Substitutions in a minibinder designed against a protein-tyrosine-phosphatase

The target was a protein-tyrosine-phosphatase from unclassified Candidatus Omnitrophota.

Target sequence: MIKSILIVCTGNSCRSVMAEGLFGKILKSYGREDVKVISAGIGTMRGMMASPNTIEAMKKEGIDVSDHRAQLITEDMIKAADLVLGMELIHINTVLNMVPEAKDKTHLLVEYAYEGQEDKPKDFTVSDPIGKPKEVYESVLMTIKDAIERLVKKYANRNRR

Starting binder sequence: QLEEWIEELEKKAKKIPKVKKALKKVKKTFKKFEKNPTKKLRKKLKKELKELEKKAKKYVKDQILYYKIENLIKRILQYMYLNQ

Predicted starting complex, target first:
Amino acid sequence: MIKSILIVCTGNSCRSVMAEGLFGKILKSYGREDVKVISAGIGTMRGMMASPNTIEAMKKEGIDVSDHRAQLITEDMIKAADLVLGMELIHINTVLNMVPEAKDKTHLLVEYAYEGQEDKPKDFTVSDPIGKPKEVYESVLMTIKDAIERLVKKYANRNRR
Amino acid sequence: QLEEWIEELEKKAKKIPKVKKALKKVKKTFKKFEKNPTKKLRKKLKKELKELEKKAKKYVKDQILYYKIENLIKRILQYMYLNQ
């Protein structure tokens, strides 16, 4: 039973913030507010805010991330999580270099969401939108949202029985 | 701010002289660019960021430090874009 999720990107200001907020909202809609969702970055300074484009895009989804403060990933976070989700292979590789024992619970978000499905995308990477127009942030948000909806629905169907 | 982040990474790169030197160059030019964002300073800063990335790829062994430097580079580039 998954009770804790750690979401990892590089800066902890865009992609993992989006995923953390979306997981929280979507899990709540499935009655799973008991699942703890946190996010961290592999290359951030503690206390950095979510990017303005991330705050704006998430606001359109009804999610306020303006209070987010970046945190650097730690071994304790990895060890405590039941599931670790990264946006790119570099996030996965960094997690496994820090805590090799996390191999079986550490996945690419998009790859894991499409596991066992026929309509798999060609590329499982969620690219960093930093430095890009706001439309790219919105596209990244929708990719992450779709992946999270698929993943939570899969878990909800499993527990229906 | 970004200046404080550059200074912190300089300290963490103390044992990697080529990376520390590249960070110092970026810091110096970035401070000037913040005060007066000229076309010449923009070009110089872009060149120094490319050199920093090259040195980081070659000499930084610690993955966390490497990704902090990569993220710093991206944020300085974003700053330059927003202040042109």

All structures and changes in binding described here were predictions, not measurements.

Trial 1 introduced Y67R/K68L into helix 4 of the binder, where Tyr67 had rested against target Ile42 and Ile90, and Lys68 against target Gly43 and Leu72. The variant ranked worse than the starting design, which remained the incumbent. It could not be placed reliably on the target, so no contacts were available to explain the result.

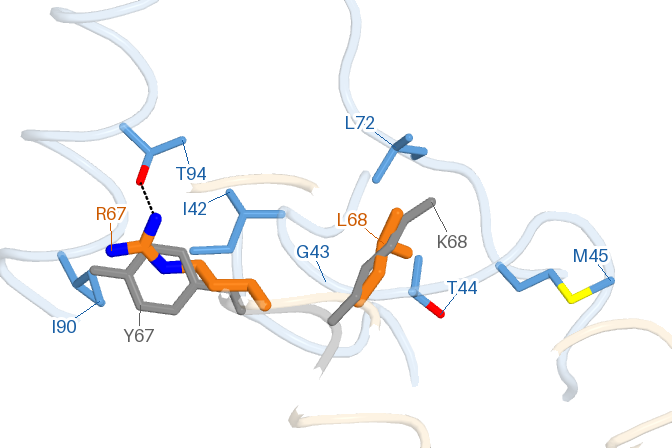
Y67R/K68L near target Ile42, Gly43, Leu72 and Ile90, with old side chains in gray, new ones in orange and target residues in blue. In every panel, a dashed line is a polar contact in that particular model; the text counts only contacts that most of the models share.

Trial 2 combined Y67W/N71Q/K74L. Besides Tyr67, this replaced binder Asn71, hydrogen-bonded to the backbone of target Gly43, and binder Lys74, which formed a salt bridge with target Asp128 and touched Ile130. The combination was predicted to be very harmful and was dropped. Its binding mode was uncertain; loss of the charge pair was one possible cause.

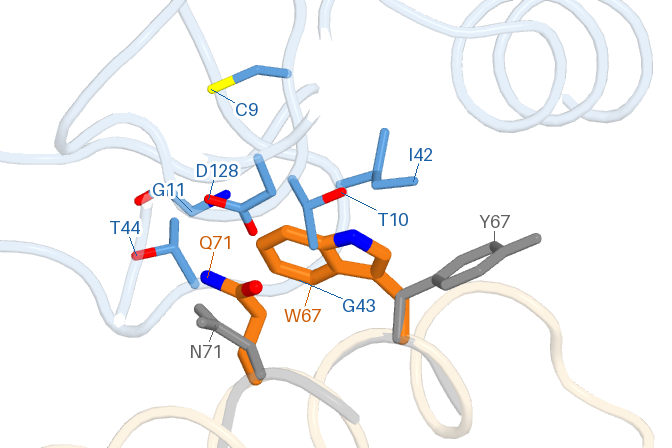
Y67W/N71Q superimposed on the earlier design's pose, near target Gly11, Ile42, Gly43 and Asp128.

Trial 3, E8Y/Y67L, changed binder Glu8, which lay against target Met45 from helix 1, together with Tyr67. The result was a poorer predicted binder and was set aside, again without a dependable pose. All three variants lacking Tyr67 had behaved this way, suggesting that its ring helped seat the binder on the target's isoleucines, although it was never changed alone.

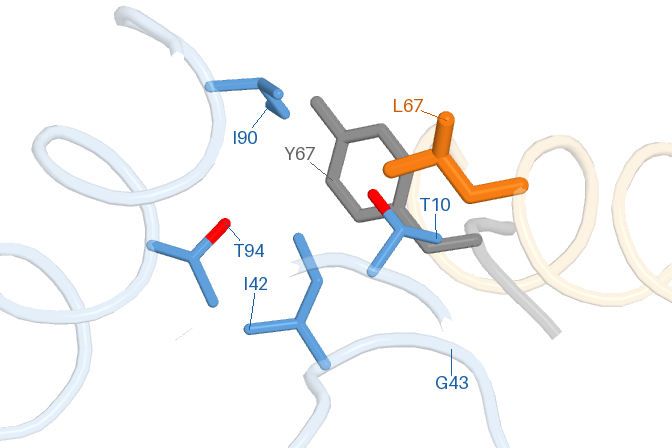
Y67L beside target Ile42, Gly43 and Ile90.

Trial 4 made Q78E/Y81R toward the end of helix 4. Binder Gln78 had touched target Ile130 and Gly131, while Tyr81 had no persistent partner. The pair was predicted to be helpful, and the variant became the incumbent. Glu78 hydrogen-bonded to target Ser51 and Tyr137, and Arg81 bonded to the backbone of target Gly131 while lying along Lys132 and Pro133. A carboxylate suits hydroxyl donors and arginine suits a backbone carbonyl, so either substitution could have outweighed the contacts lost at binder Gln63 and Ile64.

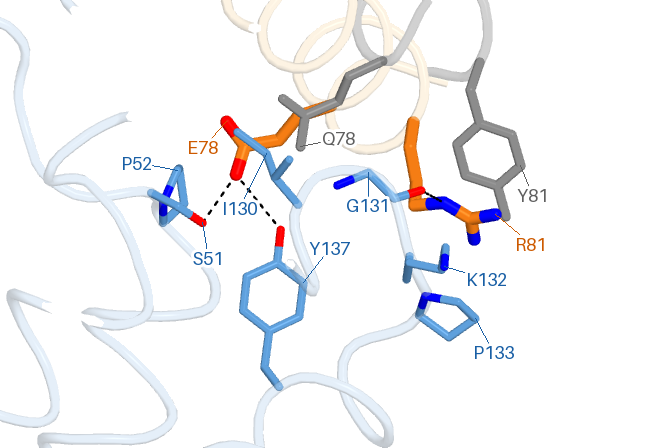
Q78E/Y81R among target Ser51, Gly131, Lys132, Pro133 and Tyr137.

Trial 5 placed I64W/K68F early in helix 4, where binder Ile64 had only grazed target Ile42 and Thr94, and Lys68 still met target Gly43 and Leu72. The variant ranked far worse and was discarded. Trp64 reached target Ile42, Leu72, Ile73, Thr94 and Met98, and Phe68 added target Thr44. These broader contacts did not explain the decline.

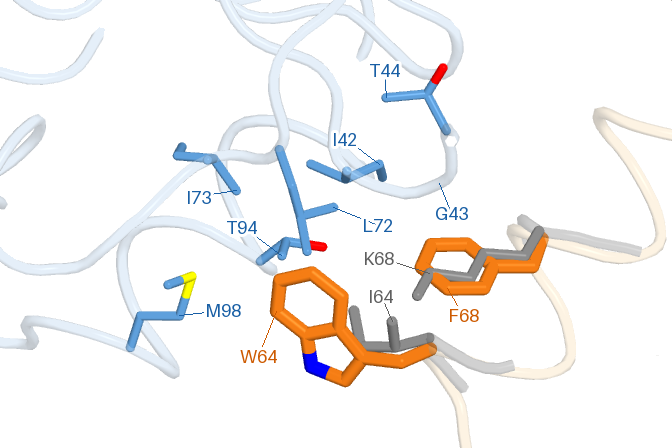
I64W/K68F with target Ile42, Thr44, Leu72, Ile73 and Met98.

Trial 6, K68M/N71H, replaced the same lysine and the asparagine that had bonded to target Gly43. This design was expected to be a stronger binder and was carried forward. Met68 touched only target Gly43, whereas His71 lay against target Gly11 and hydrogen-bonded to Ser13. The compact, polar imidazole may have suited this target loop, but its effect was not separated from that of the methionine.

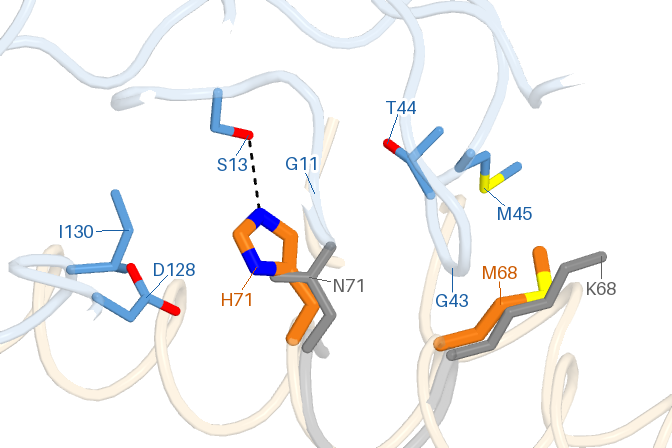
K68M/N71H near target Gly11, Ser13 and Gly43.

Trial 7 applied H71F/R81K to the binder residues that bonded to target Ser13 and Gly131, respectively. It gave a much poorer predicted binder, and the incumbent stood. Phe71 contacted target Thr10, Gly11 and Ile130 but could not bond to Ser13. Lys81 kept the bond to target Gly131 but left Lys132 and Pro133. Either the missing polar ring atoms or the shorter basic side chain could have been responsible.

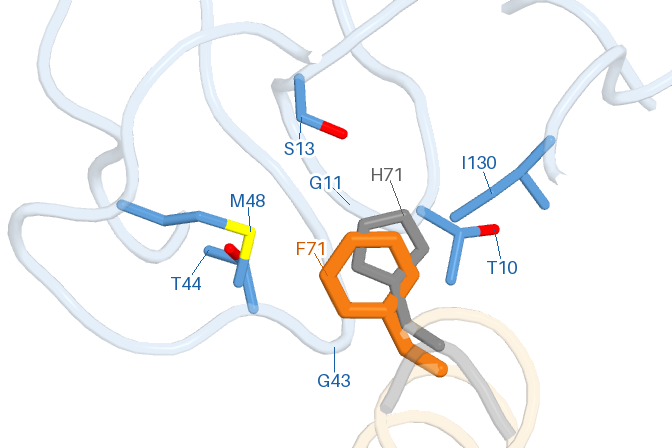
H71F beside target Thr10, Gly11, Ser13 and Ile130.

Trial 8 made the single substitution W5F in helix 1, where Trp5 had sat against target Thr44, Met45 and Met48. The variant ranked better and became the incumbent. Phe5 kept the same partners, while binder Glu4, Tyr67 and Arg75 gained contact with target Met45, Ile90 and Met48, respectively. The smaller ring probably let the binder settle more closely while still covering the nonpolar methionines.

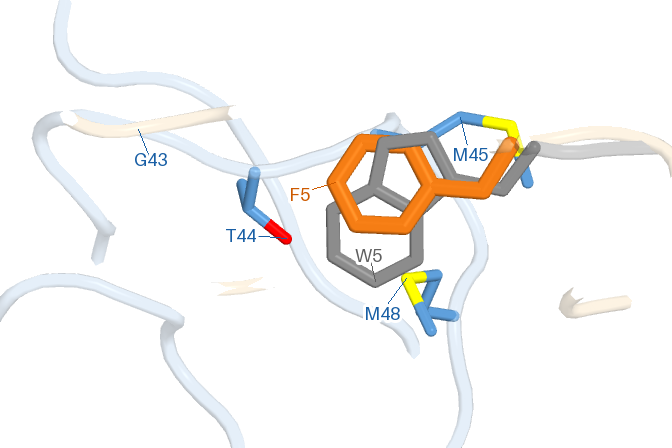
W5F with target Thr44, Met45 and Met48.

Trial 9 tested Q63K in helix 4, where Gln63 had lightly brushed target Thr94 and Asn97. The substitution was predicted to be harmless but offered no advantage, and was not kept. Lys63 found no lasting partner, consistent with a peripheral position that contributed little.

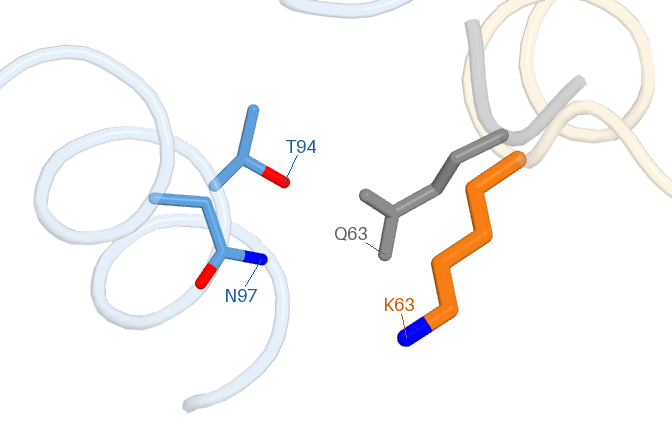
Q63K near target Thr94 and Asn97.

Trial 10 combined E8F/E53D/R75L. Binder Glu8 had touched target Met45, and Glu53 in helix 3 had no stable target contact. Arg75 in helix 4 had bonded to target Ser13 and the Met49 backbone while lying against Met48 and Ile130. The variant was expected to be a weaker binder and was rejected. Phe8 stayed on target Met45 and Asp53 remained unengaged. Leu75 preserved the nonpolar contacts but neither hydrogen bond, which was the likeliest cost.

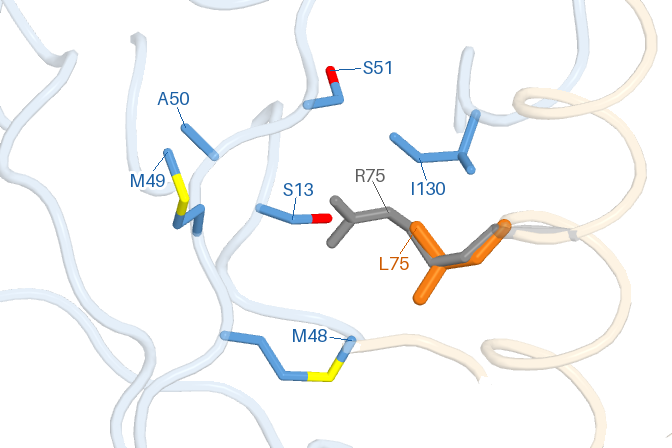
R75L among target Ser13, Met48, Met49 and Ile130.

Trial 11, E4K/E8F/V26I, altered two binder glutamates that touched target Met45 and a helix 2 valine outside the interface. It ranked about level with the incumbent, which was retained. Phe8 again met target Met45, Lys4 only skimmed it, and Ile26 made no regular contact. Unless opposing effects cancelled, Phe8 was tolerated, which pointed further toward R75L as the liability in trial 10.

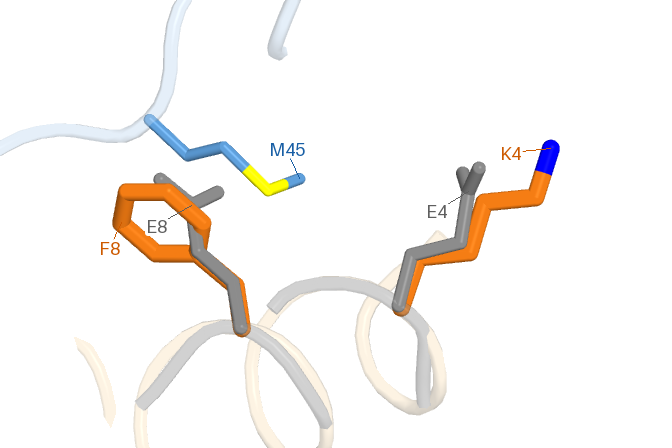
E4K/E8F beside target Met45.

Trial 12 introduced R75K alone, replacing the arginine that linked target Ser13, Met48, Met49 and Ile130. The change was predicted to be harmful, so Arg75 stayed. Lys75 touched only target Ile130, and binder His71 and Glu78 lost their respective bonds to target Ser13 and Ser51. Positive charge was apparently insufficient; the reach and multiple donors of the guanidinium group seemed to support the surrounding polar network.

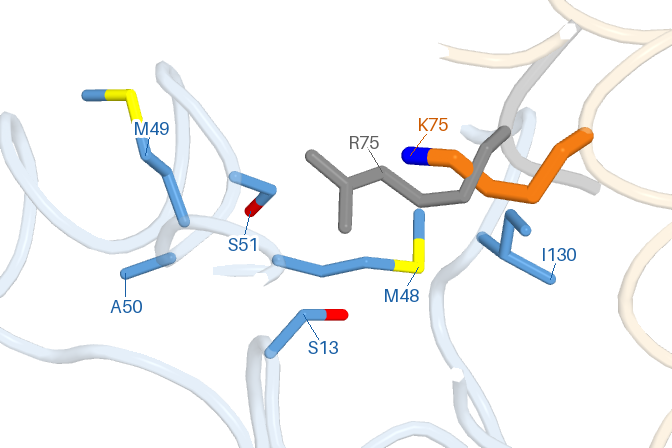
R75K with target Ser13, Met49, Ser51 and Ile130.

Trial 13 made E8W/E78Q. Binder Glu8 had lain against target Met45, and Glu78 had bonded to target Ser51 and Tyr137. Expected to be a much weaker binder, the variant was not adopted. Trp8 contacted target Thr44 and Met45, while Gln78 lost both hydrogen bonds and made only glancing contacts. This suggested that the charged carboxylate was a better partner for the hydroxyls than a neutral amide, although the bulky tryptophan may also have contributed.

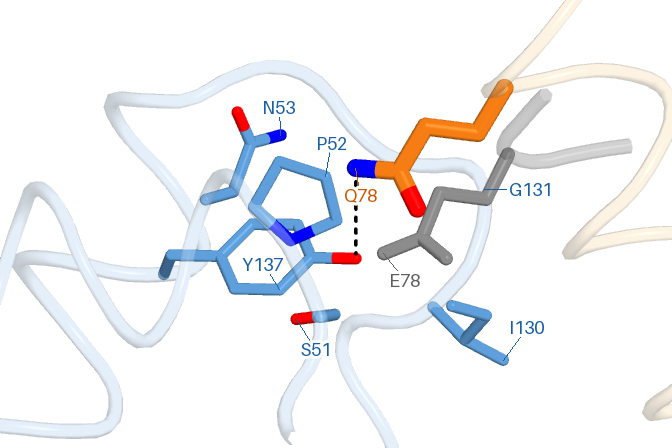
E78Q near target Ser51, Ile130 and Tyr137.

Trial 14 combined L2R/R75F/R81E. Binder Leu2 in helix 1 had scarcely reached target Met48, whereas Arg75 had bonded to target Ser13 and Met49, and Arg81 to target Gly131. The variant ranked far worse and was discarded. Its pose shifted, with Phe75 lying against target Met48, Met49, Ser51 and Pro52, and neither Arg2 nor Glu81 holding a contact. Losing the hydrogen bonds of both helix 4 arginines plausibly loosened that helix.

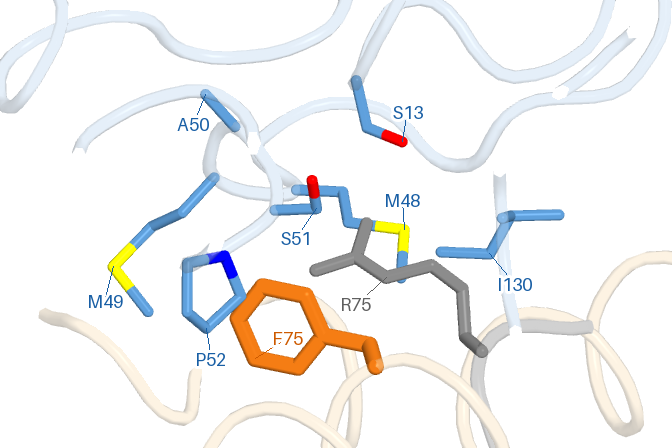
R75F among target Met48, Met49, Ser51 and Pro52.

Trial 15 introduced Q1E/E8F/I64Q. The binder's N-terminal Gln1 had touched target Met48 and bonded to the backbones of Gly47 and Met49. Binder Glu8 had met target Met45, and Ile64 had grazed target Ile42 and Gly43. The variant was a better predicted binder and replaced the incumbent. Glu1 kept target Met48 and Met49, Phe8 covered target Met45, and Gln64 reached target Leu72. Binder Met68 gained target Thr44 and Leu72, while Phe5 lost target Thr44. Closer packing around Leu72 may have helped, but no single substitution could be credited.

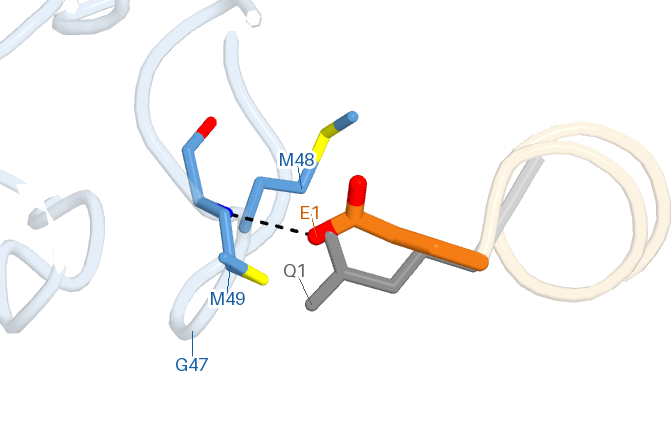
Q1E beside target Gly47, Met48 and Met49.

The best design overall carried Q1E/W5F/E8F/I64Q/K68M/N71H/Q78E/Y81R. It ranked far better than the starting design, and its interface was predicted with confidence.

Final binder sequence: ELEEFIEFLEKKAKKIPKVKKALKKVKKTFKKFEKNPTKKLRKKLKKELKELEKKAKKYVKDQQLYYMIEHLIKRILEYMRLNQ

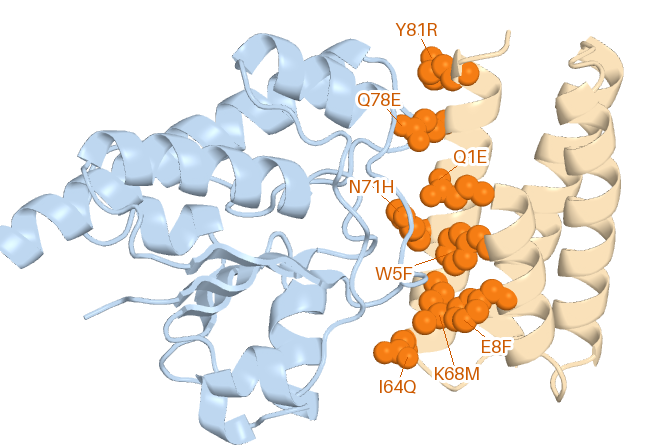
The whole final complex, with the target in pale blue, the binder in pale orange and side chains that differ from the start as orange spheres.

Taken together, the predictions favored a binder whose helix 4 offered specific polar groups to the target's loops. These were His71 for target Ser13, Lys74 for target Asp128, Arg75 for the target Met49 backbone, Glu78 for target Ser51 and Tyr137, and Arg81 for the target stretch from Gly131 to Pro133. Around them, the preferred packing came from Phe5 on target Met45 and Met48, Tyr67 on target Ile42 and Ile90, and the flexible Gln64 and Met68 on target Leu72. Binder position 8 accepted glutamate or phenylalanine, and position 63 glutamine or lysine.

The clearest preferences, each from a single substitution, were phenylalanine over tryptophan at binder position 5 and arginine over lysine at 75. On the less direct evidence of combined substitutions, the predictions disfavored replacing Tyr67, placing large aromatics at both 64 and 68, putting nonpolar side chains at 71, 74 or 75, neutralizing Glu78, and exchanging Arg81 for lysine or glutamate.